A tyrosine on a helix is the most distinctive residue of a site that also includes several aspartates, two glutamines and the N-terminal methionine. The site belongs to a DUF4180 domain-containing protein from Bacillota, the target of the antibody Fv variants compared here. All structures and outcomes were computed, and none came from a binding measurement.

Target sequence: MEIRVDQRNDSKVAVVVSEDMVIQNVQDALDLMVSVQYNEGCDKIILKKEQIVDDFFELKTKLAGEILQKYTNYQVKLAIVGEFGSYNSKSLHDFII

Starting Fv: VH: QVQLQESGPGLVKPSETLSLTCTVSGFSALVAPVHWVRQAPGKGLEWLGVIVGNIYENYNTPFTSRLTISVDTSKNQFSLKLSSVTAADTAVYYCARLSFAGDVHWGQGTLVTVSS VL: EIVLTQSPDFQSVTPKEKVTITCRASQSVRSGLHWYQQKPDQSPKLLIKHASKLVSGIPSRFSGSGSGTDFTLTINSLEAEDAATYYCQQSYSSLFTFGQGTKLEIK

This is the structural model for those sequences.
Amino acid sequence: MEIRVDQRNDSKVAVVVSEDMVIQNVQDALDLMVSVQYNEGCDKIILKKEQIVDDFFELKTKLAGEILQKYTNYQVKLAIVGEFGSYNSKSLHDFII
Amino acid sequence: QVQLQESGPGLVKPSETLSLTCTVSGFSALVAPVHWVRQAPGKGLEWLGVIVGNIYENYNTPFTSRLTISVDTSKNQFSLKLSSVTAADTAVYYCARLSFAGDVHWGQGTLVTVSS
Amino acid sequence: EIVLTQSPDFQSVTPKEKVTITCRASQSVRSGLHWYQQKPDQSPKLLIKHASKLVSGIPSRFSGSGSGTDFTLTINSLEAEDAATYYCQQSYSSLFTFGQGTKLEIK
């Protein structure tokens, strides 16, 4: 896993580069958040949809709620990019804060 | 180089508290999850729990009442305390960084015997 | 809790033969299944991550397959140094679990 930092308008954004699944559970999400904040000084993270377990996007699993509550508590913003439309949707970029 | 090293007393009396330290180098204890895993002699691996910095901890269900995992970030050290031990808690105890998107590193393990 | 059941518990094998070890999860773990080798008095050594990804430095005779609930570790041409105990482990749940282990011995 590699973190690329992109500086924009006095804001740092961490772009996660990995061929592996990055977030499968709450522990992985917190590992990423803390690593980016401490090692890179970033509070904004970009992931691809493919880097997150599908359960994150299932409303009934509560996984997204647990992760995003922690990210909010530590003032870290998460953007997930990619195609979300299995239901007749077009390509989308979504922000989950 | 990422390294983890367990330390602590090799012998603990029944009903007392087992206390271990994991000293880490090559990464900061603030930013890396550390897992504890044990293995009773001749038995399989048993996951005990994880700590992520000082913000999150999770324990295997049978241990939620007896187990505390903590971190001292100023010393790059993690601690494990297991209360009210019995002979069934005799095992080799490991600390490990288990990041499957990153790197996996295990300590060498330390044997703790629970005996009168 | 996700229970991982390995099969067989024990196998005695001849060098150069193909060995297959299975791991069955009590519920889907997607591809969040990993394989370790452990020799006596040593720490576990990761062989395969994410069901099928060979870890750097591990011999190519090791391979993994499967997804969901059924997973297989294969050793295509067993060598004497492969005598060890093998464990599957899932990281899909926040409560990690291990299989009970499969001990391989050389005939």
């Amino acid at each position: 896993m590699e973190i690329r930092v992109d500086q924009r308008n006095d804001s740092k954004v961490a772009v996660v580069v990995s061929e592996d699944m990055v977030i499968q559970n709450v522990q992985d999400a917190l590992d990423l958040m803390v690593s980016v904040q401490y090692n890179e000084g970033c509070d904004k993270i970009i992931l691809k949809k493919e880097q997150i377990v599908d359960d994150f996007f299932e409303l009934k699993t509560k996984l997204a709620g647990e992760i995003l509550q922690k990210y909010t508590n530590y003032q870290v913003k998460l953007a997930i990019v990619g195609e979300f439309g299995s239901y007749n949707s077009k390509s989308l970029h979504d922000f989950i804060i | 180089q990422v390294q983890l090293q367990e330390s602590g007393p090799g012998l603990v009396k029944p009903s007392e508290t087992l206390s271990l330290t994991c000293t880490v180098s090559g990464f900061s204890a603030l930013v890396a999850p550390v897992h504890w895993v044990r293995q009773a002699p001749g038995k399989g691996l048993e996951w005990l729990g994880v700590i992520v910095g000082n913000i999150y901890e999770n324990y295997n269900t049978p241990f939620t009442s007896r187990l505390t995992i903590s971190v001292d970030t100023s010393k790059n050290q993690f601690s494990l305390k297991l209360s009210s031990v019995t002979a069934a808690d005799t095992a080799v105890y490991y600390c490990a960084r288990l990041s499957f998107a990153g790197d996996v590193h295990w300590g060498q393990g330390t044997l703790v015997t629970v005996s009168s | 809790e996700i229970v991982l059941t390995q099969s067989p518990d024990f196998q005695s094998v001849t060098p150069k033969e193909k060995v297959t070890i299975t791991c069955r999860a009590s519920q889907s773990v997607r591809s969040g299944l990993h394989w370790y080798q452990q020799k006596p008095d040593q720490s576990p050594k990761l062989l395969i991550k994410h069901a099928s990804k060979l870890v750097s430095g591990i011999p190519s005779r090791f391979s993994g397959s499967g997804s969901g609930t059924d997973f297989t570790l294969t050793i295509n041409s067993l060598e004497a140094e492969d005598a060890a105990t093998y464990y599957c482990q899932q990281s899909y749940s926040s409560l990690f679990t291990f299989g009970q282990g499969t001990k391989l011995e050389i005939k």

Numbering runs sequentially along each chain, without an antibody numbering scheme. Binder residues are marked heavy or light, and all others belong to the target. Each mutant was made from the current lead, initially the starting Fv, and compared with it.

## Mutant 1: light position 93

Mutating light Ser93 to Glu in CDR-L3 was predicted to weaken binding. Neither this mutant nor the starting Fv could be placed reliably on the target, so contacts offered no explanation. The starting Fv remained the current lead.

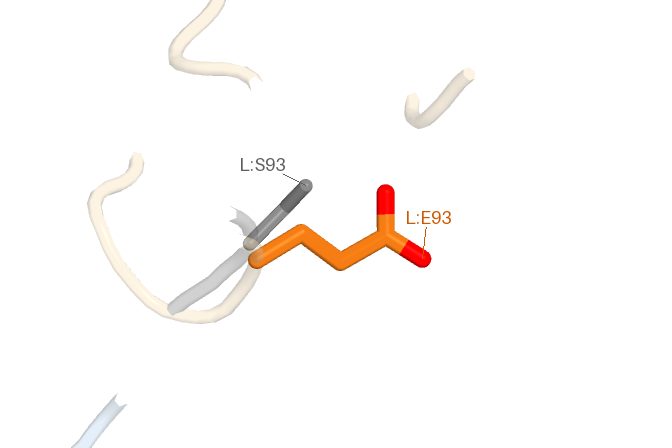
Light Ser93 to Glu, with the old side chain gray and the new one orange; target residues, blue in close-ups, are too distant to appear here. The close-ups each come from a single predicted structure, whose polar contacts are dashed; the text follows the consensus of the predictions, so the two can differ.

## Mutant 2: heavy position 31

With heavy Val31 changed to Ala in CDR-H1, predicted affinity increased greatly. The Fv now adopted a well-defined pose, in which heavy Ala31 rested against target Tyr38. The branched valine may have been too bulky to let the loop settle against this helix, although there was no reliable earlier pose for comparison. This mutant became the current lead.

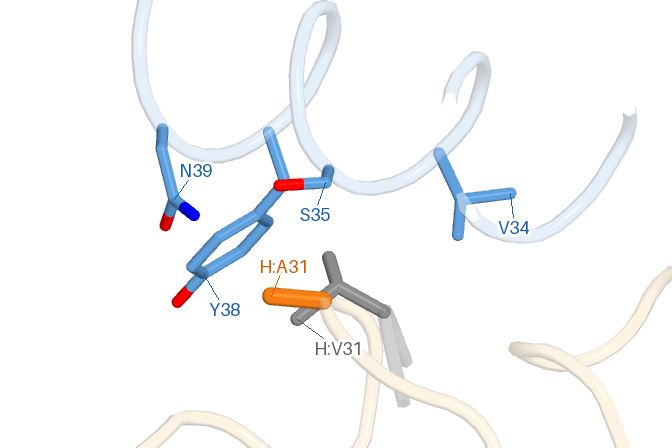
Heavy Val31 to Ala, with target Val34, Ser35, Tyr38 and Asn39.

## Mutant 3: heavy position 99

Heavy Ser99 to Thr, in CDR-H3, ranked worse and was not kept. Both side chains only grazed target Asp31, so the extra methyl group added no evident interaction there. Nearby, heavy Ala101 gained packing against target Met1. These contacts did not account for the decline.

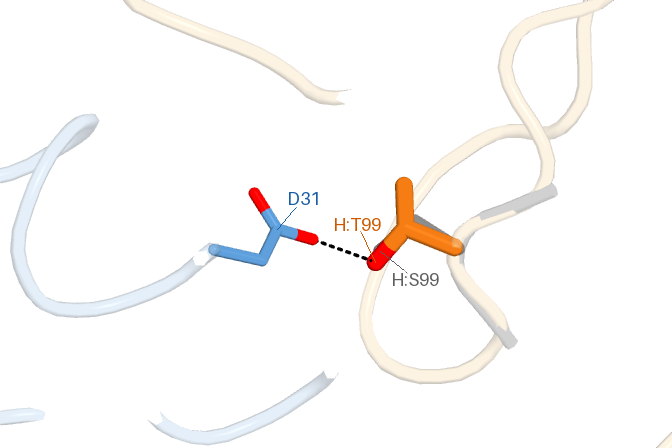
Heavy Ser99 to Thr, beside target Asp31.

## Mutant 4: CDR-H1, CDR-H3 and CDR-L3

Heavy Ser28 to Thr and heavy Pro33 to Ala in CDR-H1 were combined with heavy Ala101 to Leu in CDR-H3 and light Ser93 to Ala in CDR-L3. The combination came out ahead in the prediction and became the current lead.

Heavy Ser28 had lain against target Tyr38 and hydrogen-bonded to it, whereas the threonine found no stable partner in this model. Heavy Ala33 preserved the contact with target Asp31, and light position 93 still only brushed target Asn25. Heavy Leu101 kept the backbone hydrogen bond to target Met1 and the contact with Val22, adding packing against Met1.

Elsewhere, heavy Arg97 formed a salt bridge with target Asp31, and light Tyr92 met target Gln24. The light Lys49 salt bridge to target Asp20 and the light Ser91 hydrogen bond to Gln24 were lost. No single mutation could be credited with the net gain.

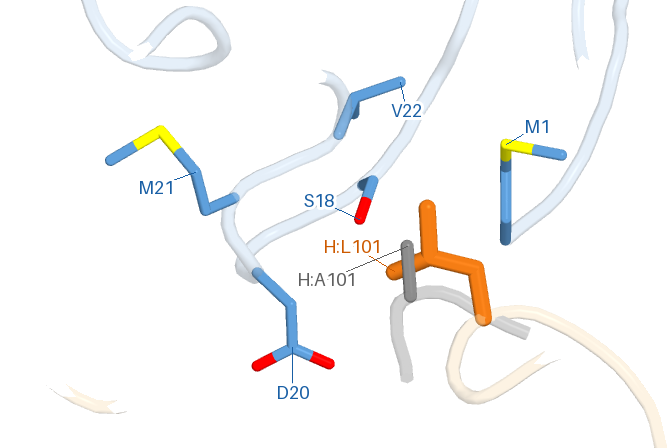
Heavy Ala101 to Leu, with target Met1, Ser18, Asp20, Met21 and Val22.

## Mutant 5: heavy position 97

Changing heavy Arg97 to Tyr in CDR-H3 was predicted to diminish binding. The arginine had paired with target Asp31, while the uncharged tyrosine made no lasting contact. Heavy Phe100 gained contacts with target Met1, Val22 and Asp31, but heavy Ala31 lost its packing against Tyr38, heavy Ala33 that against Asp31, and heavy Leu101 its backbone bond to Met1. The salt bridge therefore seemed to help position both heavy loops, and the arginine was retained.

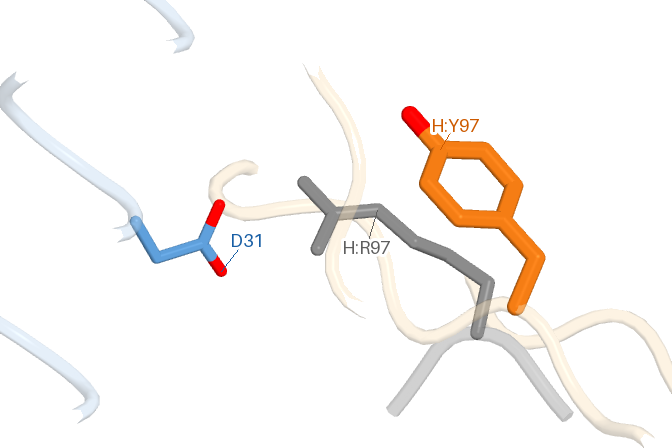
Heavy Arg97 to Tyr, with target Asp31.

## Mutant 6: CDR-H2, CDR-L1 and CDR-L3

A mutant carrying heavy Val50 to Glu in CDR-H2, light Gly32 to Thr in CDR-L1, and light Tyr92 to Phe and light Ala93 to Val in CDR-L3 ranked far worse. It yielded no dependable pose and was dropped.

In the current lead, heavy Val50 lay against target Gln27, while light Gly32 and light Ala93 skimmed Gln24 and Asn25, respectively. Light Tyr92 contacted target Gln24 and Val53, bonded to Asn25 through backbone, and hydrogen-bonded to Asp55. Removing its hydroxyl or bringing a glutamate toward an acidic surface could each have been costly, but the effects were not separable.

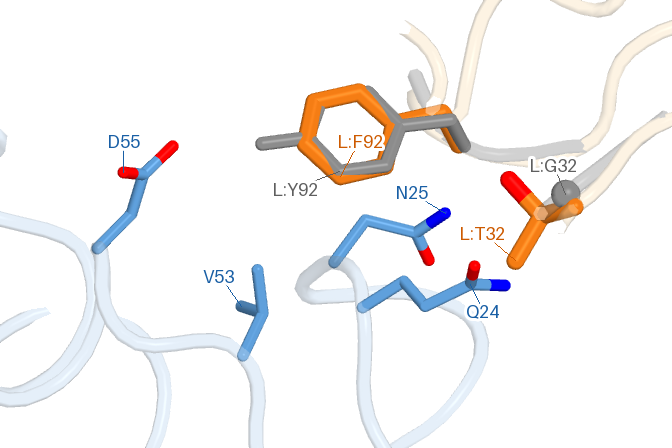
Light Tyr92 to Phe and light Gly32 to Thr, overlaid on the earlier design's pose, with target Gln24, Asn25, Val53 and Asp55.

## Mutant 7: heavy position 101

Returning heavy Leu101 to Ala in CDR-H3 was predicted to strengthen binding. Alanine maintained the backbone hydrogen bond to target Met1 and the packing against Met1 and Val22. Light Lys49 regained its salt bridge to target Asp20, light Ser91 regained its bond to Gln24, and light Lys53 bonded to the Glu19 backbone, although light Tyr92 parted from Gln24.

The smaller side chain probably let the light chain sit better against this target loop. The result also suggested that mutant 4 owed its gain to one or more of its other mutations. Those were carried forward with heavy Ala101 as the current lead.

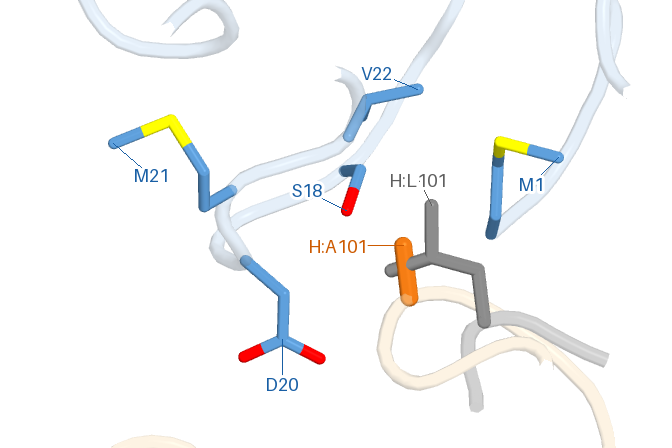
Heavy Leu101 to Ala, with target Met1, Ser18, Asp20, Met21 and Val22.

## Mutant 8: CDR-H1 and CDR-H3

Heavy Thr28 to Val, heavy Leu30 to Tyr and heavy Ala33 to Asn in CDR-H1 accompanied heavy Arg97 to Gly in CDR-H3. Predicted affinity decreased sharply, and none was kept.

The mutant could not be positioned with confidence. In the current lead, heavy Thr28 and heavy Leu30 both touched target Tyr38, while Asp31 was held by packing and a backbone hydrogen bond at heavy Ala33 and by the heavy Arg97 salt bridge. Disruption around Asp31 was a plausible cause, consistent with mutant 5 but not isolated here.

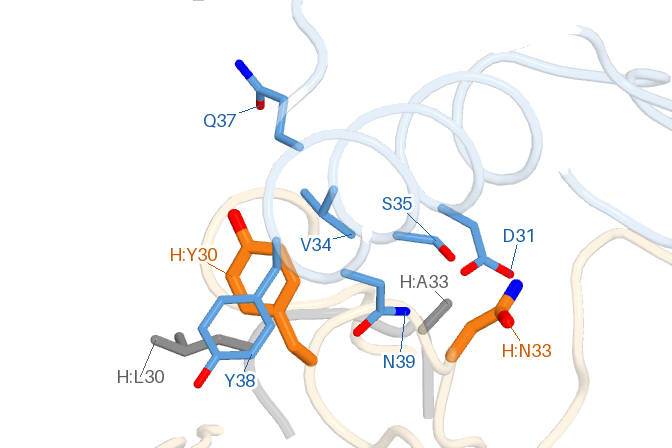
Heavy Ala33 to Asn and heavy Leu30 to Tyr, overlaid on the earlier design's pose, with target residues including Asp31, Val34 and Tyr38.

## Mutant 9: heavy position 30

On its own, heavy Leu30 to Tyr in CDR-H1 ranked about the same as the current lead, which was retained. The tyrosine leaned on target Tyr38 as leucine had and added a hydrogen bond to it. That bond may have merely replaced bonds to water. This mutation alone was thus unlikely to explain mutant 8.

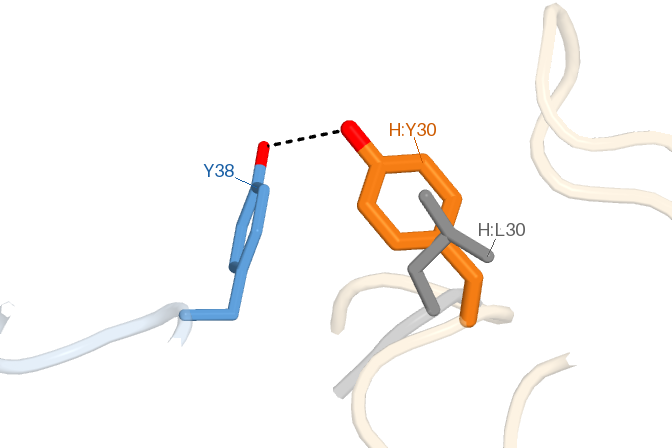
Heavy Leu30 to Tyr, beside target Tyr38.

## Mutant 10: CDRs and light framework

This mutant combined heavy His35 to Arg in CDR-H1, heavy Ala101 to Ile in CDR-H3, light Lys49 to Asp in the framework and light Tyr92 to Ala in CDR-L3. It came out far behind in the prediction and was discarded.

Heavy Arg35 hydrogen-bonded to target Gln27, which the histidine had scarcely reached. Heavy Ile101 extended its packing to target Leu32 but lacked the backbone bond to Met1. Light Asp49 replaced the salt-bridge partner of target Asp20 with a like charge, and light Ala92 gave up the contacts with Asp55.

Heavy Ala31 and light Arg30 gained hydrogen bonds to target Ser35 and Gln24, respectively, but the links from heavy Asn58 to Gln27, light Arg30 to Asp55 and light Lys53 to Glu19 disappeared. The combined polar losses probably outweighed the gains.

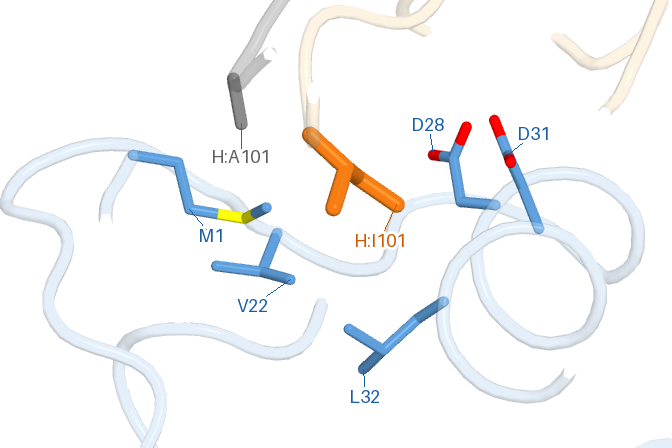
Heavy Ala101 to Ile, with the old binder overlaid on the new pose, near target Met1, Val22, Asp28, Asp31 and Leu32.

## Mutant 11: heavy position 50

Heavy Val50 to His, in CDR-H2, was predicted to weaken binding substantially. Histidine kept valine's contact with target Gln27 and added a hydrogen bond, and heavy Ala33 and heavy His35 also engaged that glutamine. However, heavy Asn58 lost its bond to Gln27, heavy Val52 exchanged target Val34 for Asp31, and light Lys53 released the Glu19 backbone. The larger, more polar ring apparently disturbed a better-fitting arrangement, despite creating new bonds. Valine was retained.

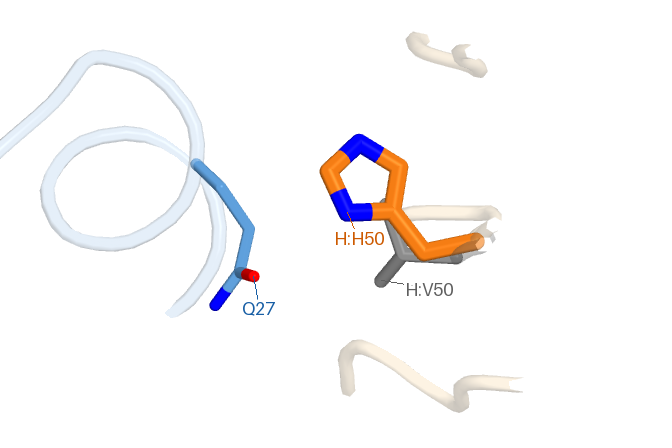
Heavy Val50 to His, beside target Gln27.

## Mutant 12: heavy position 31

Mutating heavy Ala31 to Ser in CDR-H1 left predicted affinity essentially unchanged. Packing against target Tyr38 gave way to a hydrogen bond between the backbones of heavy Ser31 and target Ser35. Given the much poorer result with valine, small size seemed to matter more here than either contact. The current lead kept alanine.

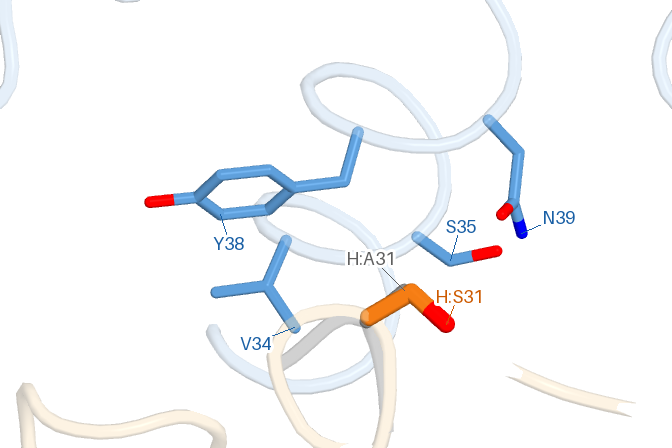
Heavy Ala31 to Ser, with target Val34, Ser35, Tyr38 and Asn39.

## Mutant 13: heavy position 52

Heavy Val52 to Ile, in CDR-H2, came out roughly level in the prediction and was not adopted. Isoleucine preserved the hydrophobic contacts with target Leu30 and Val34 and also reached Gln27, while heavy Tyr56 lost touch with target Val26. The gain and loss may have cancelled.

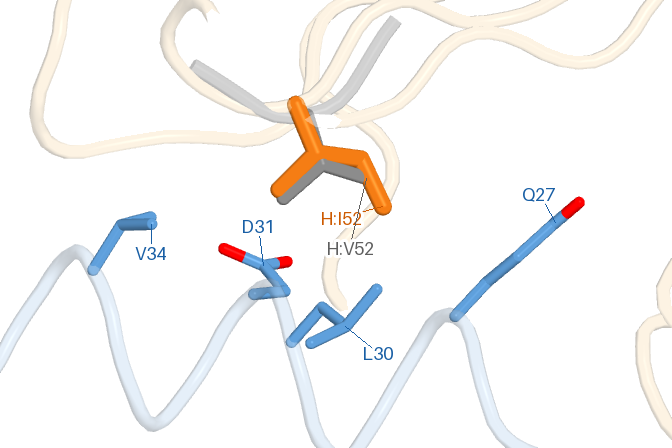
Heavy Val52 to Ile, with target Gln27, Leu30, Asp31 and Val34.

## Mutant 14: CDR-H1, CDR-H3, CDR-L1 and CDR-L2

Together, heavy Thr28 to Tyr in CDR-H1, heavy Ala101 to Trp in CDR-H3, light Gly32 to Ser in CDR-L1 and light Lys53 to Asn in CDR-L2 ranked worse, leaving the current lead in place.

Heavy Tyr28 stayed against target Tyr38, and light Ser32 and heavy Ser99 gained hydrogen bonds to Gln24 and Asp31, respectively. Heavy Trp101 spread onto target Asp31 and Leu32 but lost the backbone bond to Met1. Light Asn53 offered a neutral hydrogen bond to target Asp20 in place of lysine's salt bridge and its bond to Glu19. Either the added bulk or the lost charge could have contributed.

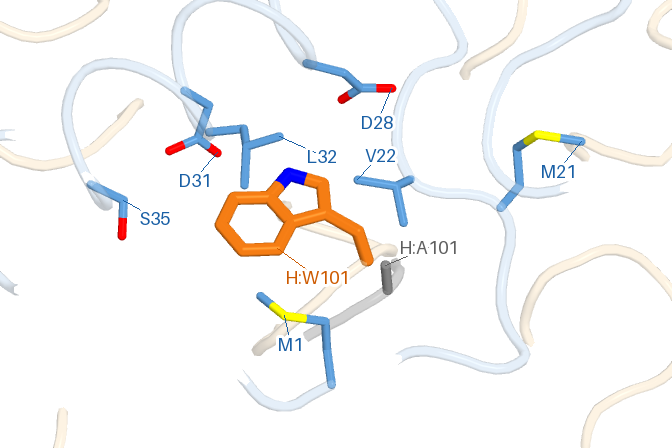
Heavy Ala101 to Trp, with target residues including Met1, Val22, Asp31 and Leu32.

## Mutant 15: the heavy CDRs and CDR-L3

Heavy Ala31 to Lys in CDR-H1, heavy Tyr56 to Val in CDR-H2, heavy Gly102 to Lys in CDR-H3 and light Ser94 to Gly in CDR-L3 were jointly predicted to diminish binding severely. No trustworthy pose emerged, and the mutant was set aside.

In the current lead, heavy Ala31 adjoined target Tyr38 and heavy Gly102 just reached Met1, so long lysines may have crowded both places. The other mutations removed the heavy Tyr56 ring that covered target Val26, Gln27 and Leu30, and the side chain of light Ser94, a residue that met Gln27 through packing and a backbone bond. Their individual shares remained unresolved.

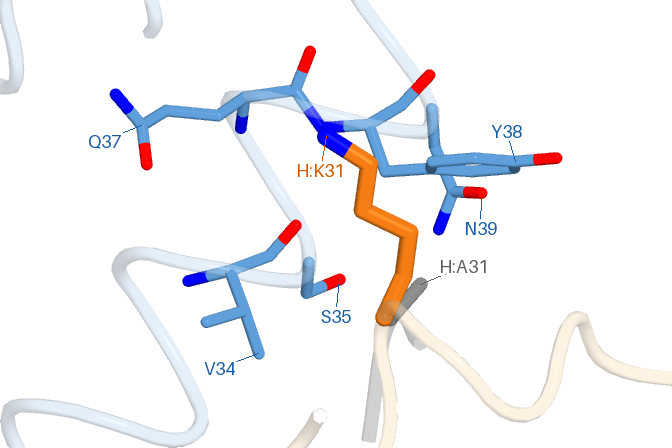
Heavy Ala31 to Lys, overlaid on the earlier design's pose, with target Val34, Ser35, Gln37, Tyr38 and Asn39.

## What the predictions favored

Mutant 7 ranked best overall, far above the starting Fv, and had a confidently modelled interface. It carried heavy Ser28 to Thr, heavy Val31 to Ala, heavy Pro33 to Ala and light Ser93 to Ala.

Final Fv: VH: QVQLQESGPGLVKPSETLSLTCTVSGFTALAAAVHWVRQAPGKGLEWLGVIVGNIYENYNTPFTSRLTISVDTSKNQFSLKLSSVTAADTAVYYCARLSFAGDVHWGQGTLVTVSS VL: EIVLTQSPDFQSVTPKEKVTITCRASQSVRSGLHWYQQKPDQSPKLLIKHASKLVSGIPSRFSGSGSGTDFTLTINSLEAEDAATYYCQQSYASLFTFGQGTKLEIK

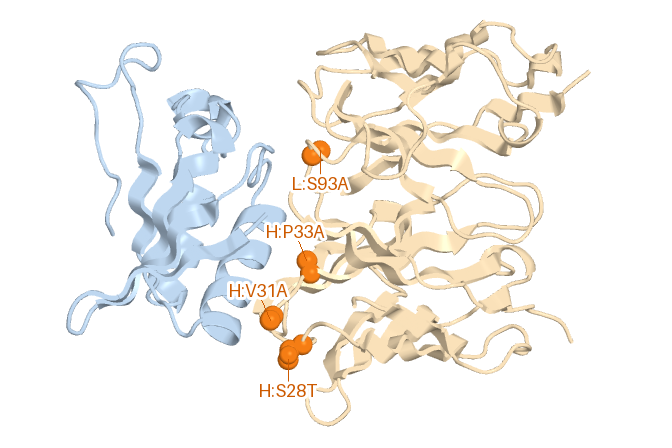
The final complex, with the target pale blue, the binder pale orange and side chains that differ from the start as orange spheres.

Along the target helix, the predictions favored a small residue, Ala or Ser, at heavy position 31 near Tyr38, and heavy Arg97 paired with Asp31 beside heavy Ala33. Target Gln27 was best served by compact heavy Val50, with hydrogen bonds from heavy Asn58 and light Ser94. Heavy Val52, Ile55 and Tyr56 covered the hydrophobic patch of target Val26, Leu30, Val34 and Tyr74. Tyr at heavy position 30 and Ile at heavy position 52 were tolerated without benefit.

At the target's N terminus, the predictions favored heavy Ala101 with its backbone bonded to Met1. The best model also matched light Lys49 and Lys53 to target Asp20, light Ser91 to Gln24, and light Arg30 and Tyr92 to Asp55, although none of these light residues was mutated alone.

The predictions argued against Val at heavy position 31, His at heavy 50, Tyr at heavy 97, Thr at heavy 99, bulk at heavy 101 and Glu at light 93. Overall, they favored compact side chains at close approaches and positive charges opposite the target's aspartates over extra contacts that displaced existing ones.